# Nanobody design against UPF0122 protein BHW43_09035

The target is UPF0122 protein BHW43_09035 from Phascolarctobacterium.

Target sequence: MSAEEIFAQRMRLGRLFDIYGGLLTAKQKQCLGLYFYDDLSLSEISEELGVSRQAVHDLLKRVEQLLERYEASLKVLSREEELHAKLQQAIDLLETPDEAKKDEAVQMLKELCNEGR

Starting nanobody, numbered sequentially along the chain: EVQLLESGGGEVQPGGSLRLSCAASGFTFSRYYMSWYRQAPGKQREWVSVILHRGTTYYAESVKGRFTISRDNAKNTLYLQMSSLRAEDTAVYYCAKYELGYYNSGYLYWGQGTLVTVKP

A model of the two together, with the target as the first chain:
């Protein structure tokens, strides 16, 4: 796995945590928060939580799998990424001085508004 | 307000070196991942390198071994030391701050960019 893929996976896990973190147990949230927000090592988390390093590793791995299952079913991150991409596309069109591109952007935005109904 | 100001861009011959700087303000610099991206004319912005707040680094394959990302938390400054520059490295280089906790969508705060031109 490339360094870019490893970093992207870390950021994906962080995004899933922010979206679905309310569905996690208090211990799961605490462990992930120490990992992502405080950037603690597994050893440092182990000391903070009073559990073995292996228990921290297993907990993080299990929670990662759980968050991915939530996303596979609910697709909240996927839908938000699609919306953001469409909004960015509309912004790009509007920043081009072209009346046809202006009309295209307006139509795109109208379709997005109707999809939310 | 988050502010990122890049500097150090310029023209250089192939094989040359440049050091980019990014002055950061408006947030606790030492607590965030910081990265460099670049955008060549007509191309999508692409990731170059990231440094985590504890100093772990990752590099795009195209720059590995030639570029070094570093940070000085006391000066709130991010650096990119570029060496062995090639024509394909010509781009506007952007400093970026990764947000955690903004729906974790990986929202990035961007600087204005600094132009690096590697002459043929």
């Amino acid at each position: 796995m490339s360094a870019e893929e490893i970093f992207a996976q870390r950021m994906r896990l962080g995004r899933l945590f922010d979206i679905y973190g309310g569905l996690l147990t208090a211990k799961q949230k605490q462990c992930l928060g120490l990992y992502f927000y405080d950037d603690l090592s597994l050893s440092e988390i182990s000391e903070e939580l009073g559990v073995s390093r292996q228990a921290v590793h297993d907990l993080l791995k299990r929670v990662e799998q759980l968050l991915e299952r939530y996303e596979a079913s609910l697709k909240v991150l996927s839908r938000e990424e699609e919306l953001h991409a469409k909004l960015q596309q509309a912004i790009d069109l509007l920043e081009t001085p072209d009346e046809a591109k202006k009309d295209e952007a307006v139509q795109m935005l109208k379709e997005l508004c109707n999809e939310g109904r | 307000e988050v502010q990122l100001l890049e500097s150090g861009g310029g023209e250089v011959q192939p094989g040359g070196s440049l050091r980019l700087s990014c002055a950061a303000s408006g947030f606790t610099f030492s607590r965030y991942y910081m990265s460099w991206y670049r955008q060549a004319p007509g191309k999508q912005r692409e990731w170059v390198s990231v440094i985590l707040h504890r100093g772990t680094t990752y590099y795009a394959e195209s720059v590995k071994g030639r570029f070094t990302i570093s940070r000085d938390n006391a000066k709130n400054t991010l650096y990119l030391q570029m060496s062995s520059l090639r024509a394909e490295d010509t781009a506007v280089y952007y400093c970026a701050k990764y947000e955690l906790g903004y729906y974790n969508s990986g929202y990035l705060y961007w600087g204005q960019g600094t132009l690096v031109t590697v002459k043929p």

All structures here are computational predictions, and every outcome comes from scoring the modelled interface rather than from measurement.

## CDR1 and CDR2 around the target's Phe7 and Asp39

Tyr33Asp, in CDR1, scores below the starting design, which remains the parent, the design on which new mutants are built. The binder's Tyr33 lies against the target's Phe7, Arg10 and Met11 and hydrogen-bonds to Arg10. The mutant has no reliable predicted placement, so its contacts cannot be read, but a short, charged side chain is probably a poor replacement for a ring on this largely nonpolar patch.

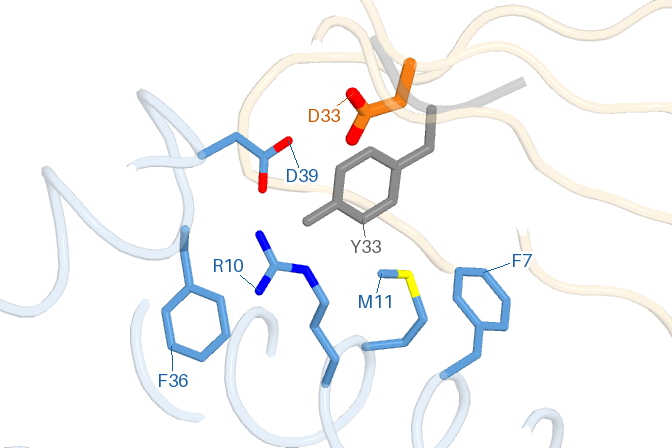
Tyr33Asp, with the old side chain in gray, the new one in orange, and target residues including Phe7, Arg10 and Met11 in blue. Only one of the repeated predictions is pictured each time, with dashes for its possible hydrogen bonds; a bond that most other predictions lack is treated as absent in the text.

His53Tyr, in CDR2, scores about level with the parent and is not kept. Histidine touches the target's Asp39 and hydrogen-bonds to it. Tyrosine keeps the touch and adds the target's Tyr37 but loses the bond, so extra packing may roughly offset a lost polar contact.

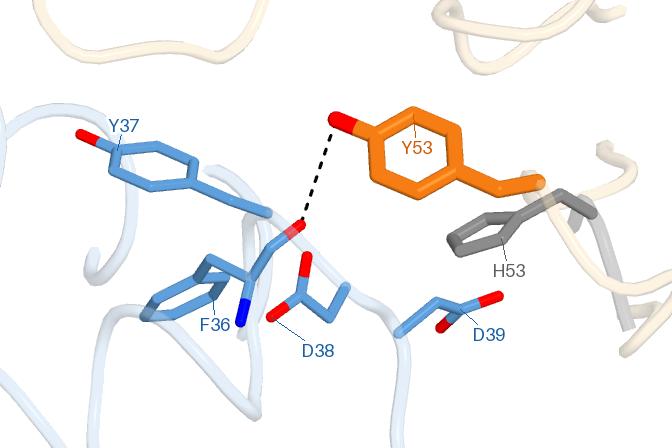
His53Tyr beside the target's Phe36, Tyr37, Asp38 and Asp39.

His53Arg+Tyr59Ile scores above the parent, and both substitutions are carried forward. The binder's Arg53 forms a salt bridge and a backbone hydrogen bond with the target's Asp39, and also bonds to the target backbone at Phe36 and Tyr37. The nanobody shifts, and its Tyr33 and Tyr102 gain hydrogen bonds to the target's Asp39 and Glu80, respectively. Binder position 59 only grazes the target's Ala3 before and after. Arginine, with its positive charge and several donor groups, is the likelier contributor, though this mutant cannot separate the two.

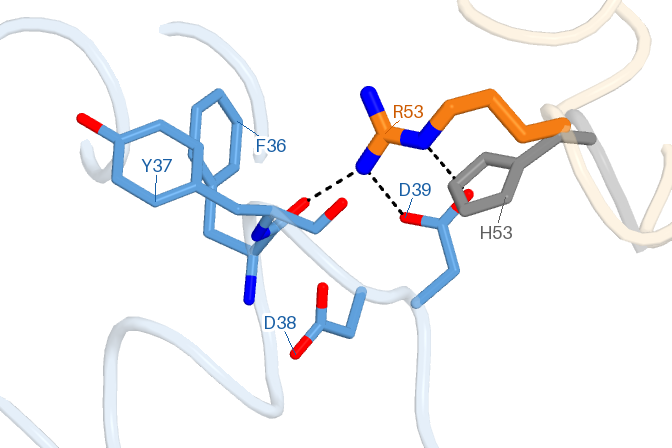
His53Arg with the target's Phe36, Tyr37, Asp38 and Asp39.

Leu52Phe scores below the new parent. Like leucine, phenylalanine rests on the target's Phe7 and Arg10, and it also reaches Asp39. However, the binder's Tyr33 and Tyr58 both lose contact with the target's Phe7, suggesting that the larger ring disturbs neighbors that share this surface.

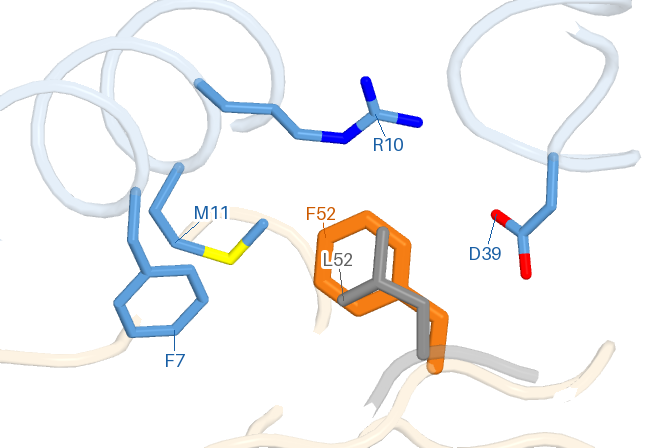
Leu52Phe among the target's Phe7, Arg10, Met11 and Asp39.

Tyr58Ile also scores below the parent. The tyrosine spans Ala3, Ile6 and Phe7 near the target's N-terminus, whereas isoleucine reaches only Ala3. The binder's Leu52 comes away from the target's Phe7 as well. Hydrophobic character alone seems insufficient here without the ring's length and breadth.

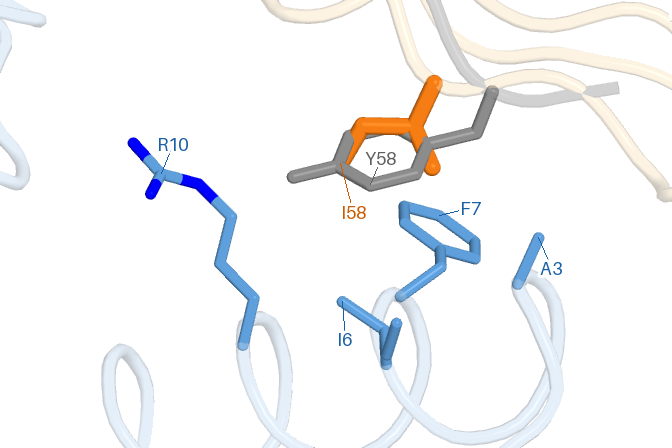
Tyr58Ile near the target's Ala3, Ile6, Phe7 and Arg10.

With Tyr33Glu, the design scores below the parent. Glutamate makes a salt bridge to the target's Arg10, but gives up tyrosine's packing against Phe7 and Met11 and puts a negative charge near the target's Asp39, previously a hydrogen-bond partner. The nanobody also moves. Both acids tried at this position lose ground, plausibly because a nearby arginine cannot make up for the missing ring and the repulsion.

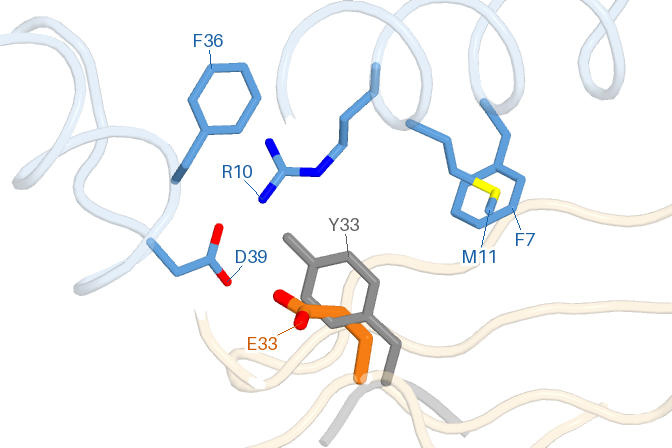
Tyr33Glu with the target's Phe7, Arg10, Met11 and Asp39.

## CDR3 along the target's Gly14, Arg15 and Asp18

Tyr102Ala+Ser105Tyr scores much the same as the parent, so neither substitution is retained. Alanine gives up the packing of binder Tyr102 against the target's Asp18, Ile19 and Glu80, along with its hydrogen bonds. Meanwhile, where the binder's Ser105 touched only the target's Arg15, tyrosine covers Met11, Gly14, Arg15, Asp18 and Tyr37. A loss and a gain may be cancelling.

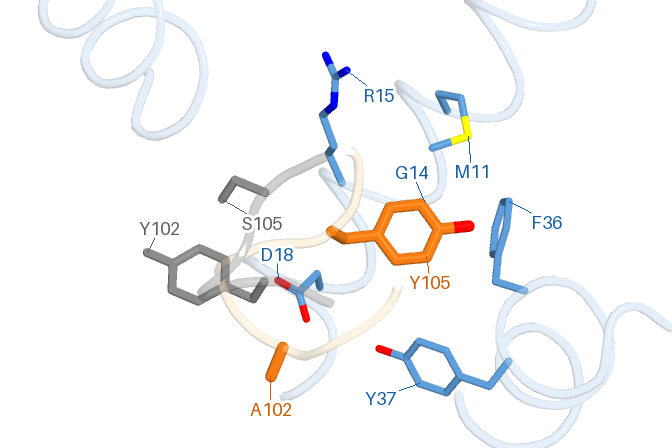
Tyr102Ala+Ser105Tyr near the target's Met11, Arg15, Asp18 and Tyr37, with the old binder laid onto the new pose.

Gly101Tyr scores above the parent and takes its place. Glycine offered only a backbone hydrogen bond to the target's Asp18. Tyrosine settles against the target's Gly14, Arg15, Phe36 and Tyr37 and hydrogen-bonds to the Phe36 backbone, while the binder's Tyr98 picks up the target's Met11. Having no side chain, the target's Gly14 probably leaves room for a flat ring with a polar tip.

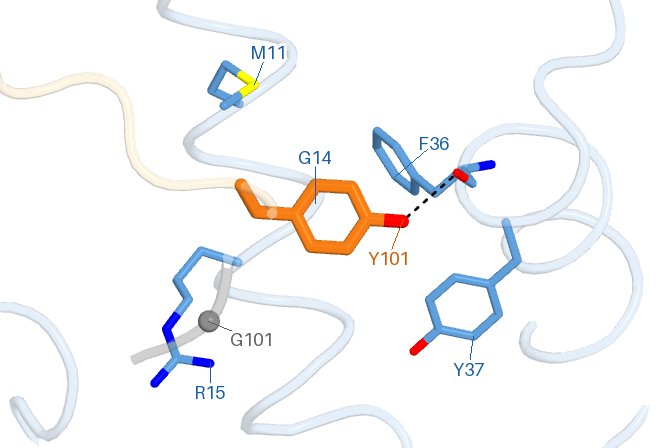
Gly101Tyr beside the target's Gly14, Arg15, Phe36 and Tyr37, with the old binder superimposed on the new pose.

## CDR2 at the target's Phe7 and Glu44

Val50Trp scores far below the parent. Valine sits against the target's Phe7, and with tryptophan the complex cannot be modelled with confidence. There are no new contacts to interpret, but the bulky indole may simply not fit among the binder side chains gathered there.

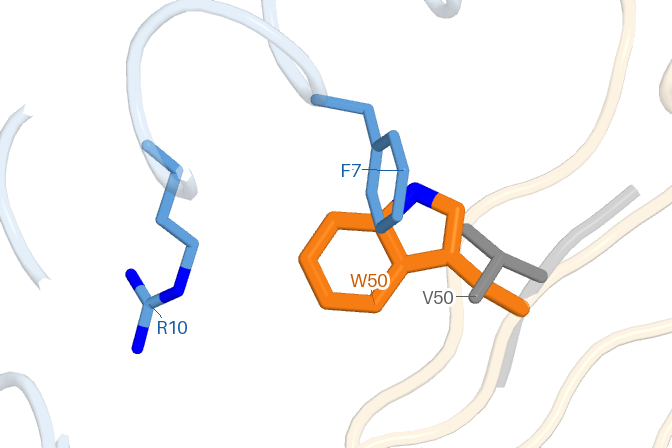
Val50Trp next to the target's Phe7 and Arg10.

The Arg54Leu mutant scores below the parent. Leucine still touches the target's Asp39 but cannot reproduce arginine's salt bridge to the target's Glu44. Some CDR3 packing is lost too, including that of binder Tyr101 against the target's Gly14 and Arg15. The simplest reading is that this acidic patch favors a positive partner.

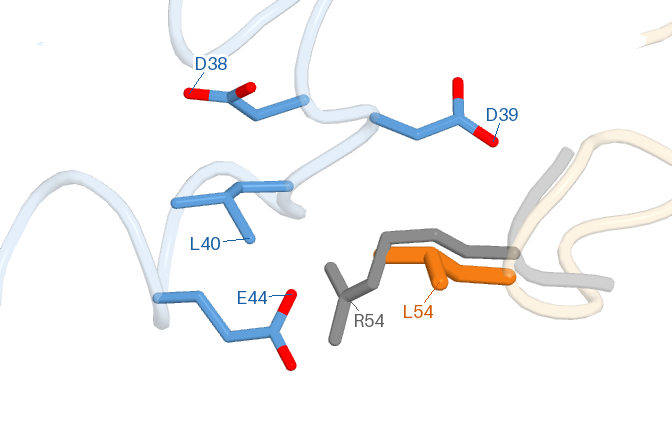
Arg54Leu with the target's Asp38, Asp39, Leu40 and Glu44.

Val50Leu scores far below the parent. Leucine keeps valine's contact with the target's Phe7, but the nanobody repositions, and its Tyr33, Leu52 and Tyr58 all lose that ring. Together with the tryptophan result, this suggests a tight size and shape limit, where even one more carbon disrupts the surrounding cluster.

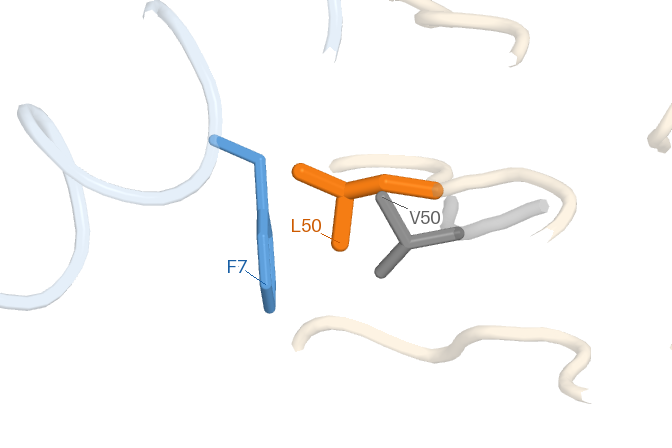
Val50Leu beside the target's Phe7.

## The base of CDR3

Glu99Pro scores above the parent and is carried forward. Glutamate only brushed the target's Met11, and proline has no consistent target contact, so the benefit appears indirect. The loop rearranges: binder Tyr101 leaves the target's Gly14 and Arg15, while binder Tyr102 gains the target's Met11 and Gly14 and a backbone hydrogen bond to Asp18. Proline's restricted backbone may favor this arrangement, although removing a negative charge could also matter.

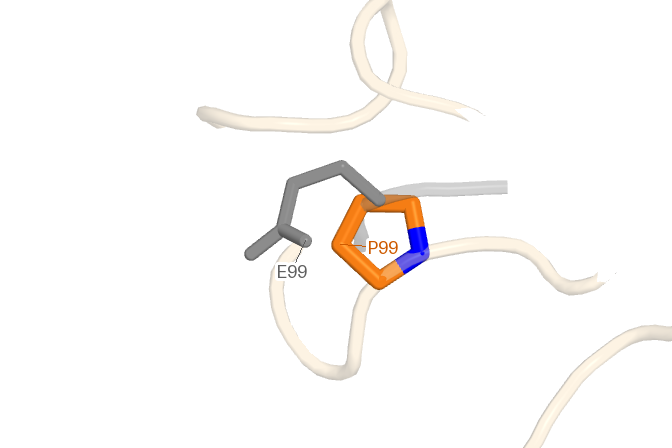
Glu99Pro, with no target residue close enough to be drawn.

## CDR2 and the target's acidic patch

Arg53His, which restores the starting residue, scores below the parent. Histidine touches the target's Asp38 and Asp39 and keeps a hydrogen bond to the Tyr37 backbone, but loses the salt bridge to Asp39 and the bond to the Phe36 backbone. Because the binder's Ile59 stays in place, this mutant shows that arginine is favored in its own right, at least in this parent.

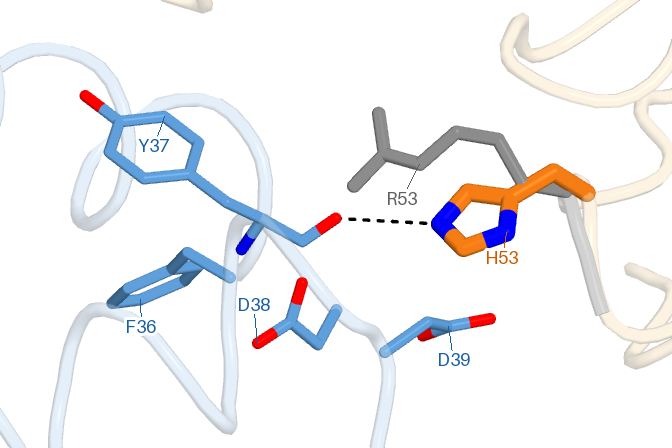
Arg53His beside the target's Phe36, Tyr37, Asp38 and Asp39.

With Arg54Phe, the design scores far below the parent. The ring lies against the target's Asp38 and Asp39, and the salt bridge to Glu44 is gone. As with leucine, a nonpolar side chain replaces a charge partner, and setting a larger one against carboxylates that prefer water may explain the steeper drop.

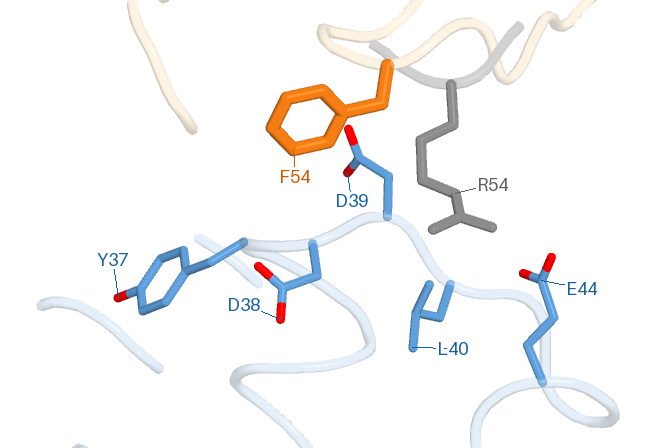
Arg54Phe near the target's Asp38, Asp39, Leu40 and Glu44.

## The CDR3 contact surface and CDR2's Tyr58

Tyr98Val scores below the parent. Tyrosine covers the target's Phe7 and Met11, which the shorter valine scarcely reaches. The binder's Tyr102 also loses its packing against the target's Met11, Gly14 and Arg15, so the ring at position 98 may both cover the hydrophobic patch and support the rest of the loop.

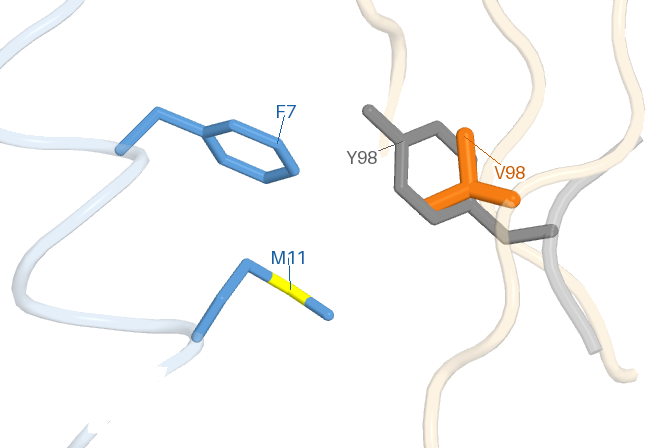
Tyr98Val with the target's Phe7 and Met11.

Tyr102His likewise scores below the parent. The binder's Tyr102 now fills the site once held by its Tyr101, touching the target's Met11, Gly14, Arg15, Asp18, Phe36 and Tyr37. Histidine keeps the first three and the backbone hydrogen bond to Asp18, but loses Phe36 and Tyr37, including the bond to the Phe36 backbone. It seems too short to span the site.

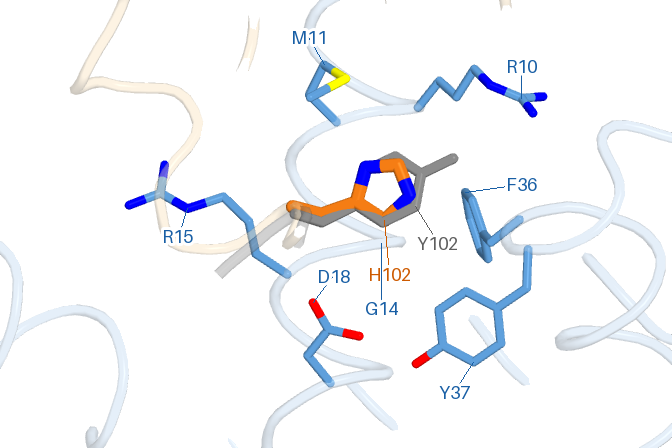
Tyr102His among the target's Met11, Gly14, Arg15, Asp18, Phe36 and Tyr37.

The Ser105Arg mutant scores below the parent. Serine only skims the target's Met11 and Arg15, while arginine lies against the target's Arg15, Glu81 and His84. The added contacts do not readily explain the drop, though bringing two arginines together may carry a cost.

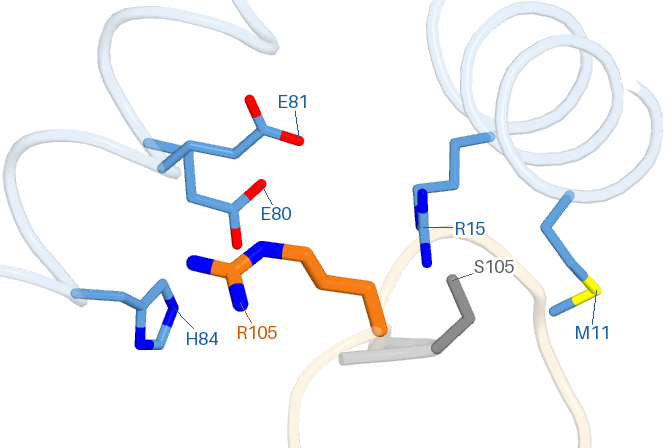
Ser105Arg near the target's Arg15, Glu81 and His84.

Tyr58Val+Tyr102Arg scores far below the parent. Valine loses the target's Ile6 and Phe7 and hardly meets Ala3. Arginine keeps the backbone hydrogen bond to the target's Asp18, but of tyrosine's broad footprint it packs against only Tyr37. The nanobody shifts, its Tyr101 moves onto the target's Met11, Gly14 and Phe36, and its Tyr103 loses packing against the target's Asp18 and Ile19. Both substitutions remove a well-packed ring, and their shares of the loss cannot be separated.

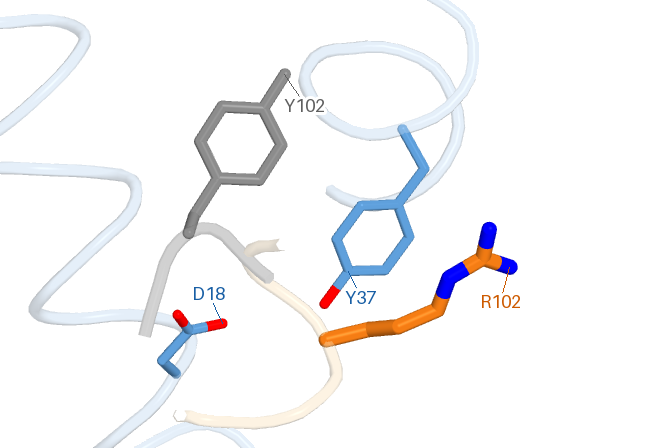
Tyr102Arg with the target's Asp18 and Tyr37, the old binder overlaid on the new pose.

Tyr101Glu+Tyr103Phe scores roughly even with the parent and is not adopted. Binder position 101 makes only glancing contact with the target's Asp18 as either residue. At position 103, phenylalanine preserves the packing against the target's Asp18, Ile19 and Glu80 and the backbone hydrogen bond to Asp18, losing the bond to Glu80. This suggests that the ring matters more than its hydroxyl, though the substitutions could be offsetting each other.

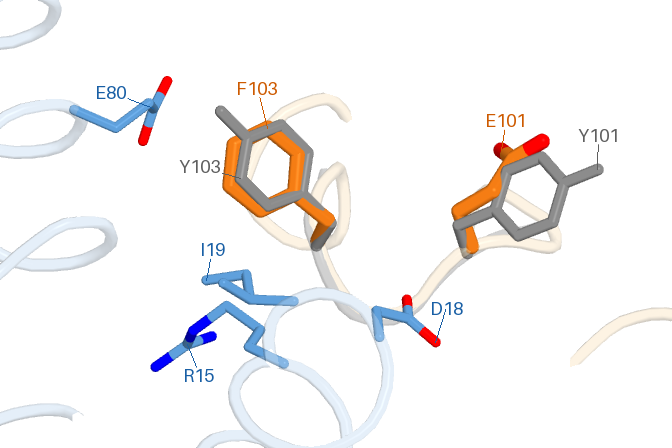
Tyr101Glu+Tyr103Phe beside the target's Arg15, Asp18, Ile19 and Glu80.

## The whole interface

The best design carries His53Arg+Tyr59Ile+Glu99Pro+Gly101Tyr. It scores far above the starting nanobody, and its interface is predicted with moderate confidence.

Final sequence: EVQLLESGGGEVQPGGSLRLSCAASGFTFSRYYMSWYRQAPGKQREWVSVILRRGTTYIAESVKGRFTISRDNAKNTLYLQMSSLRAEDTAVYYCAKYPLYYYNSGYLYWGQGTLVTVKP

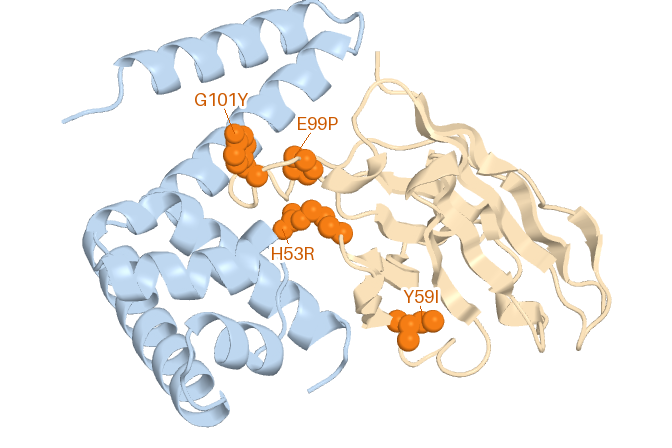
The final complex, with the target in pale blue, the binder in pale orange, and side chains that differ from the start as orange spheres.

Around the target's Phe7 and Met11, the predictions favor a closely fitted cluster: tyrosines at binder positions 33, 58 and 98, a small valine at 50 and leucine at 52. At the target's Asp39 and Glu44 they favor arginines at binder positions 53 and 54, each forming a salt bridge.

In CDR3, they favor a tyrosine that reaches from the target's Gly14 and Arg15 to Phe36 and Tyr37. With proline at binder position 99, Tyr102 fills that role, and position 101 appears more tolerant. Binder position 103 meets the target's Asp18, Ile19 and Glu80 with either tyrosine or phenylalanine. The binder's Trp47 and Tyr107 touch the target's Glu4 and His84, respectively, but their importance is untested.

The predictions argue against acids at binder position 33, added bulk at 50 or 52, nonpolar residues at 54, smaller side chains in place of the tyrosines at 58, 98 or 102, and arginine at 105. A new contact tends to count for little when it costs the binder its packing around the target's Phe7.